# Minibinder variants against an archaeal polysaccharide deacetylase

The site on the polysaccharide deacetylase from Candidatus Methanoperedens nitroreducens posed a mixed chemical problem. An 87-residue minibinder had to satisfy the backbone of a β-strand, cover hydrophobic side chains and accommodate acidic and basic residues lying close together. Every structure and outcome below is a computed view of the interface, and none was measured in a laboratory.

Target sequence: MSLDFTLTKFRALCSAIAQHYPTLTLAEYFEDAELPDRFAMMRHDIDRRAGSALGTARVEREFGIRATYYFRMNGSVFRPELIKEIEGMGHEVGYHYEVLGKAKES

Starting binder: SLKKRLADFLDEIIRKLKEEFNGLADILTVIINIGDTGDITMFVAIGPEIRKIVIATLTEEGVTTTTYDPKTGEEVSRETEIFPESN

A model of the two together, with the target as the first chain:
Amino acid sequence: MSLDFTLTKFRALCSAIAQHYPTLTLAEYFEDAELPDRFAMMRHDIDRRAGSALGTARVEREFGIRATYYFRMNGSVFRPELIKEIEGMGHEVGYHYEVLGKAKES
Amino acid sequence: SLKKRLADFLDEIIRKLKEEFNGLADILTVIINIGDTGDITMFVAIGPEIRKIVIATLTEEGVTTTTYDPKTGEEVSRETEIFPESN
Repeated sequence: MSLDFTLTKFRALCSAIAQHYPTLTLAEYFEDAELPDRFAMMRHDIDRRAGSALGTARVEREFGIRATYYFRMNGSVFRPELIKEIEGMGHEVGYHYEVLGKAKES
Repeated sequence: SLKKRLADFLDEIIRKLKEEFNGLADILTVIINIGDTGDITMFVAIGPEIRKIVIATLTEEGVTTTTYDPKTGEEVSRETEIFPESN
């Protein structure tokens, strides 16, 4: 299946969320004492092929959604220019350090 | 605090989900909805497809987690964890 087909389903999910909930990043939730009565938070954990995260981030931006992206710190995922682009769209970015790297060394 | 409990719960459930979908997921997405009553609903997606619906009731005393099949709406599991207090 093409990437466009995959993003079509994701776009429908974003549309449904945006119609019913204000959205927050995780940082906004944990840092702000005054929250809406109801809200949604989107968290993405990027374990491989960080390029796919640009697609989801752009779709989220189409609907005014700011999400939280956690990137695994390994060579296949760590792409600084891509991560900066996602952050520049207004998304929160964080990093994981405890993933497949240790398994490769054993 | 309830925010700390939520942070701990999210870390644990994401760890379990990564184990469940290990090797097949480039991106694991969790959508966390906090409703008017404080109930937590989570939609878990691998790529664009919702693979799991999780409803959690989270308090300072514990969490009850109920998992549903998104295609049938049927409950497939229910777990309750009581948080340790000073006992």

Initially, binder residues 26–34, in its first strand, paired with the target stretch from F39 to R48. The binder's first helix reached target Y29 and F30 at one end and target D45 and D47 at the other. Each trial applied two swaps to the running best binder and was judged against it.

## 1. L28R/I32F

In the binder's first strand, L28 formed a backbone hydrogen bond with target D45, while I32 bonded to the backbone of target M41 and packed against that residue. L28R/I32F seemed to diminish predicted affinity sharply and was discarded. No reliable binding arrangement emerged. A new charge or a bulky ring may have disturbed the strand pairing.

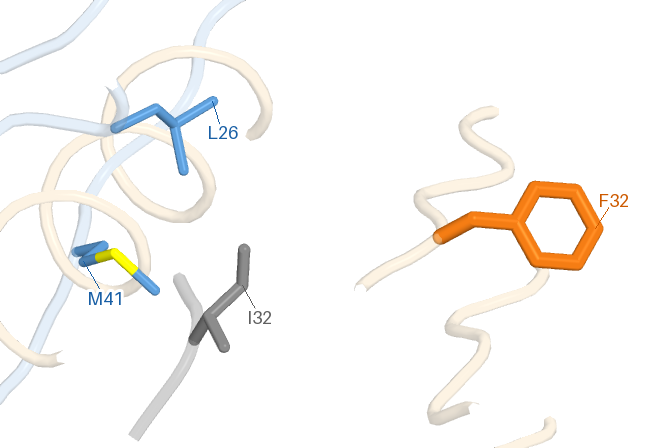
I32F near target L26 and M41, with the variant overlaid on the earlier pose (old side chain gray, new one orange, target residues blue). The close-ups each come from a single predicted structure, whose polar contacts are dashed; only those that persist from model to model count as bonds in the text.

## 2. D26Q/V30D

Binder D26 paired with the backbone of target D47 and R48, contacted target R49 and formed a salt bridge with R48. Further along the strand, V30 paired with target R43. When D26Q/V30D was modeled, the complex was severely destabilized, and the swaps were dropped. The binder's position became uncertain. Glutamine cannot supply the salt bridge, and aspartate favors strands much less than valine, so either could have contributed.

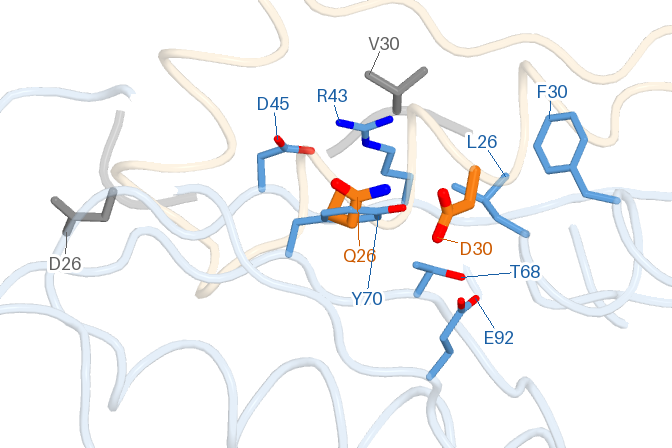
D26Q/V30D overlaid on the earlier pose, with target residues including F30, R43 and D45.

## 3. G23Q/I27K

Binder G23, in the loop before the first strand, grazed target R48, and strand residue I27 lay against target I46. With G23Q/I27K, the complex was predicted to form far less readily, and the pair was rejected. No dependable pose was found. Lysine may have spoiled a hydrophobic contact, or the loop may have needed glycine's flexibility.

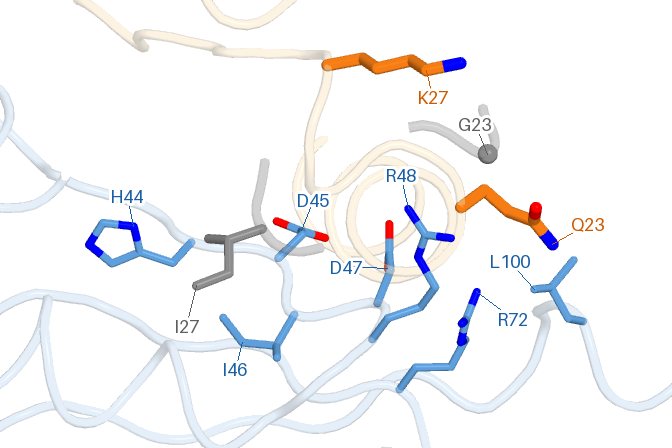
G23Q/I27K overlaid on the earlier pose, near target I46, D47 and R48.

## 4. K18R/P48V

On the binder's helix, K18 formed salt bridges with target D45 and D47, while loop residue P48 only brushed target T6. K18R/P48V seemed to enhance predicted affinity and became the running best. R18 kept both salt bridges and reached target H96, and V48 packed against target T6 and F10. The broader arginine head and the new hydrophobic contact were both plausible contributors.

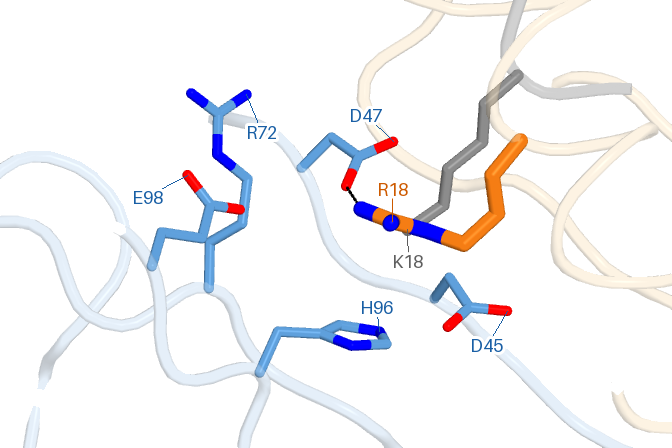
K18R among target D45, D47, R72, H96 and E98.

## 5. I14Y/R18Y

Binder I14 rested on target R43, and R18, one helical turn away, engaged target D45, D47 and H96. When I14Y/R18Y was modeled, the complex was strongly destabilized, so neither swap was kept. Y14 still met R43, but Y18 made only a glancing contact with target R72. Losing the positive charge opposite two aspartates was the likeliest cause, although Y14 was not tested alone.

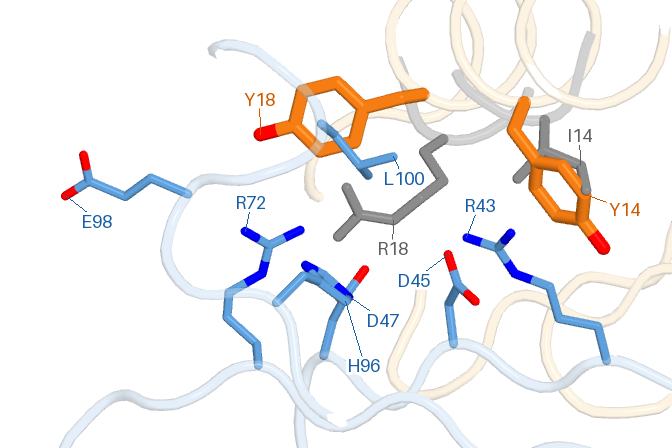
I14Y/R18Y with target residues including R43, D45, D47 and R72.

## 6. I31F/D36E

Binder strand residue I31 packed against target L13, I17 and M42, and loop residue D36 formed a salt bridge with target R38. With I31F/D36E, the complex was expected to form less readily, and the running best stood. F31 retained its partners and added target F10, while E36 preserved the salt bridge. These contacts did not explain the decline.

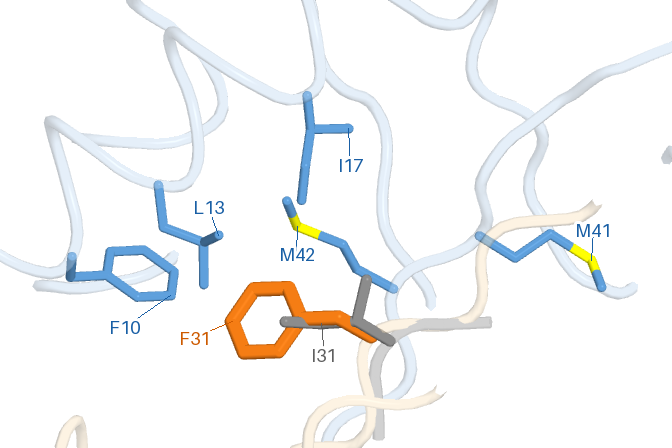
I31F beside target F10, L13, I17, M41 and M42.

## 7. D26S/V30A

Binder D26 held target R48 through both charge and backbone, and V30 paired with target R43. D26S/V30A seemed to diminish predicted affinity greatly and was set aside. The binder had no well-defined placement. As in trial 2, the charge at 26 and the strand-favoring branched side chain at 30 disappeared together, so either loss might have been responsible.

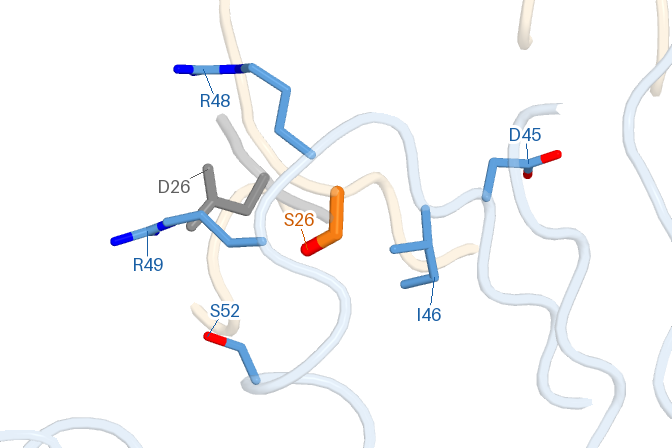
D26S near target D45, I46, R48, R49 and S52.

## 8. L6Y/R18D

In the binder's helix, L6 packed against target Y29, and R18 bridged target D45 and D47. When L6Y/R18D was modeled, the complex was heavily destabilized, and the pair was discarded. No credible pose remained. Aspartate at 18 would probably be repelled by the target's aspartates, although the larger residue at 6 may also have interfered.

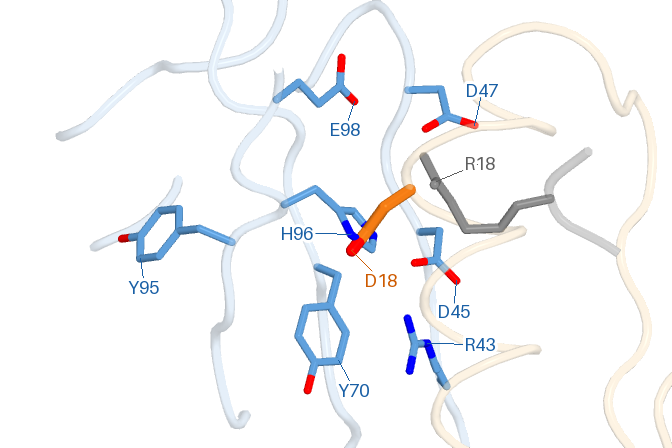
R18D overlaid on the earlier pose, with target residues including D45, D47 and E98.

## 9. I31E/N33R

Binder I31 contacted target L13, I17 and M42, and its strand neighbor N33 lay against target Y21. With I31E/N33R, the complex was predicted to form about as readily, and the running best was retained. E31 lost L13 but kept the other two contacts, and R33 still met Y21. Binder D36 ceased packing on target R38. Tolerance of glutamate suggested that position 31 did not strictly require a hydrophobic residue.

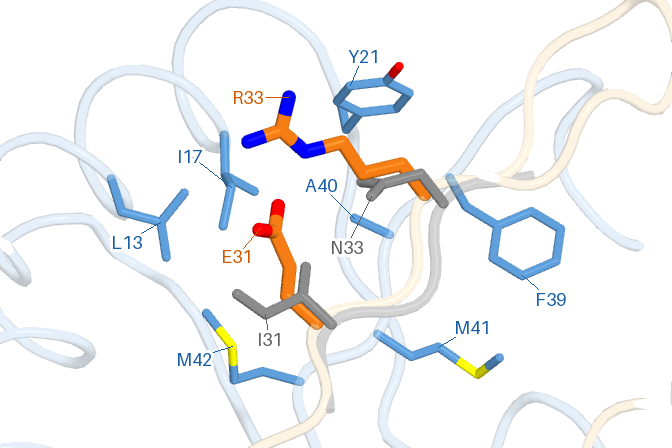
I31E/N33R with target residues including L13, I17, Y21 and M42.

## 10. L28F/N33Q

Binder L28 met target D45 through a backbone hydrogen bond, and N33 contacted target Y21. L28F/N33Q seemed to enhance predicted affinity and was carried forward. F28 kept the bond and also packed against D45, while Q33 stayed on Y21. The added packing may have helped, and phenylalanine suits a strand, but the longer glutamine could have shared the credit.

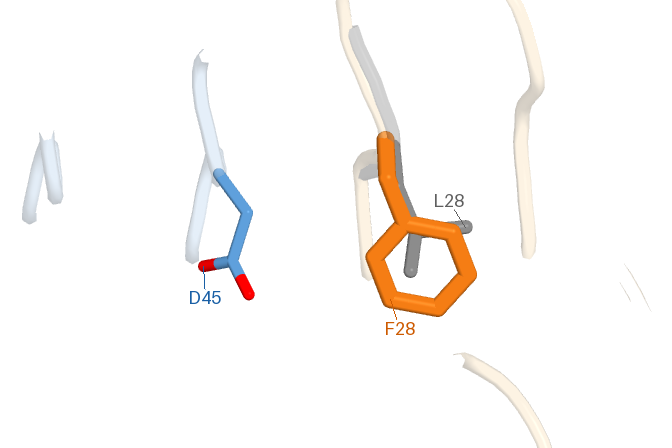
L28F beside target D45.

## 11. L24D/G38I

Binder loop residue L24 lay at the fringe of target R48, and G38, in the second strand, had no consistent target contact. When L24D/G38I was modeled, the complex was greatly stabilized, making this the running best. D24 formed a salt bridge with R48, whereas I38 only skimmed target Y29.

The binder also moved, and its strand pairing slipped by one residue. Binder I27, T29, I31 and Q33 now bonded to the backbones of target D45, R43, M41 and F39, respectively. Binder R18 left target D45 and formed salt bridges with target D47 and E98. The new charge pair may have favored this arrangement, or isoleucine may have stiffened the second strand.

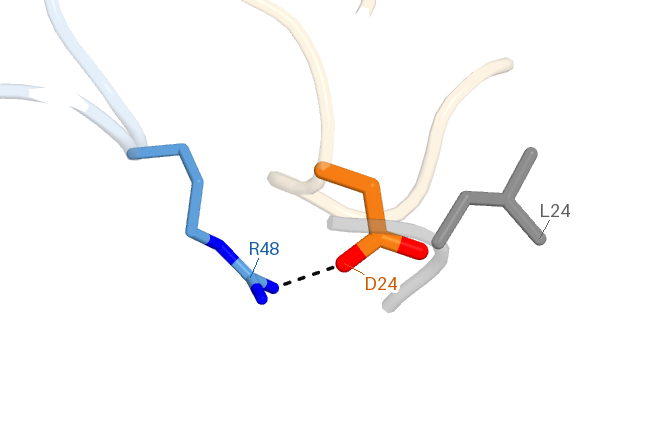
L24D beside target R48, with the old binder overlaid on the new pose.

## 12. K3L/G35H

Binder K3, early in the helix, hydrogen-bonded to the backbones of target Y29 and D32 and packed against target Y29 and F30. Loop residue G35 paired with the backbone of target D37. With K3L/G35H, the complex was expected to form far less readily, and the swaps were rejected.

The pose moved again. L3 retained only Y29, and H35 exchanged the backbone bond for contact with target R38. Binder R18 regained its salt bridge to target D45 but lost target H96. The missing hydrogen bonds at both swapped sites probably mattered.

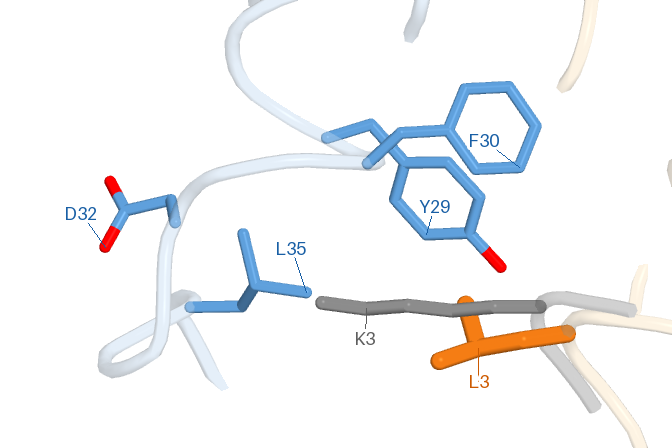
K3L near target Y29, F30, D32 and L35.

## 13. R18K/I50A

Binder R18 engaged target D47, H96 and E98, close to the like charge of target R72. In the third strand, I50 covered target L3, D4 and F5. R18K/I50A seemed to leave predicted affinity essentially intact and was not adopted. K18 kept only D47, including the salt bridge, and A50 made no lasting contact. A positive charge at 18 apparently sufficed, with the packing at 50 dispensable, unless the swaps offset each other.

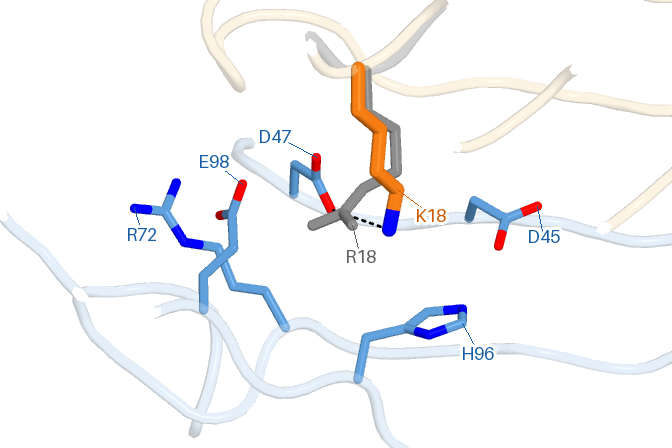
R18K among target D45, D47, R72, H96 and E98.

## 14. L10N/Q33I

Binder helix residue L10 lightly touched target R43. Q33 hydrogen-bonded to target Y29 and met target F39 through backbone pairing and packing. When L10N/Q33I was modeled, the complex was largely unaffected, and the running best stood. N10 remained peripheral, while I33 kept the F39 contacts and packed against Y29. Hydrophobic contact may have replaced the lost hydrogen bond, or that bond contributed little.

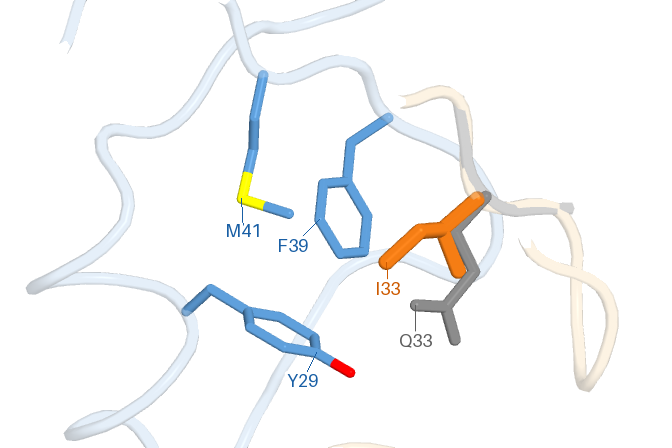
Q33I beside target Y29, F39 and M41.

## 15. V30I/Q33G

In the shifted strand, binder V30 packed against target I17, and Q33 engaged target Y29 and F39. With V30I/Q33G, the complex was predicted to form about as readily, so the swaps were not kept. I30 contacted target L13 instead, and G33 retained only the backbone bond to F39. Together with trial 14, this suggested that position 33 now contributed mainly through its backbone.

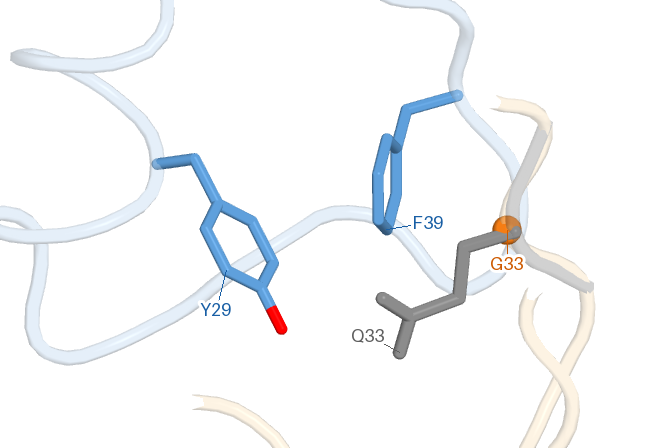
Q33G near target Y29 and F39.

## 16. T29L/I50Y

Binder T29 paired with and packed against target R43, while I50 lay on target L3, D4 and F5. T29L/I50Y seemed to leave predicted affinity about the same and was not carried forward. Both new residues reproduced those contacts, with small packing changes elsewhere. Since alanine had also been tolerated, position 50 appeared fairly indifferent to size.

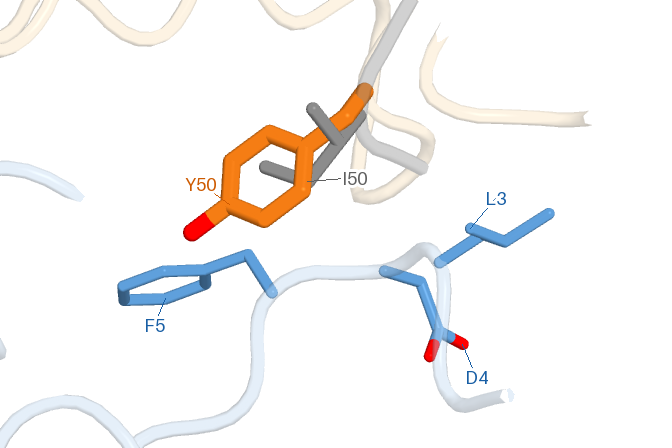
I50Y beside target L3, D4 and F5.

## Final design and target preferences

The overall best design came from trial 11 and carried K18R/L24D/L28F/N33Q/G38I/P48V. It was predicted to bind far better than the starting binder, with a confidently modeled interface.

Final binder: SLKKRLADFLDEIIRKLREEFNGDADIFTVIIQIGDTIDITMFVAIGVEIRKIVIATLTEEGVTTTTYDPKTGEEVSRETEIFPESN

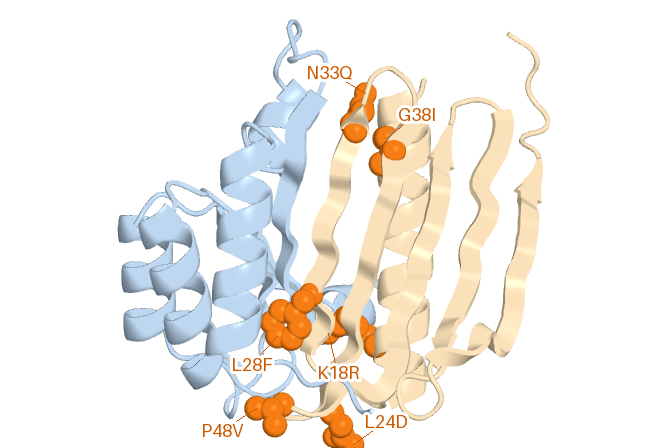
The final complex, with the target pale blue, the binder pale orange and side chains that differ from the start shown as orange spheres.

The predictions favored a strand paired with the target backbone from D37 to D45, through binder positions 27, 29, 31, 33 and 35. Alongside it, they favored hydrophobic residues: binder F28 against target F5 and H44, V30 against target I17, and I32 and I34 against target Y21. Binder V48 added backbone pairing with target F5.

Polar anchors flanked this strand. The favored designs had arginine or lysine at binder position 18 facing target D47, aspartates at 24 and 26 near target R48, and lysine at 3 reaching the backbones of target Y29 and D32. Binder positions 10, 29, 33 and 50 were more permissive.

The predictions argued against tyrosine or aspartate at 18, replacing D26 together with V30, and replacing K3 together with G35. Variants with a positive charge at 27 or 28 also fared poorly in the original strand alignment. Because every swap was tested with a partner, these single-position preferences remained inferences.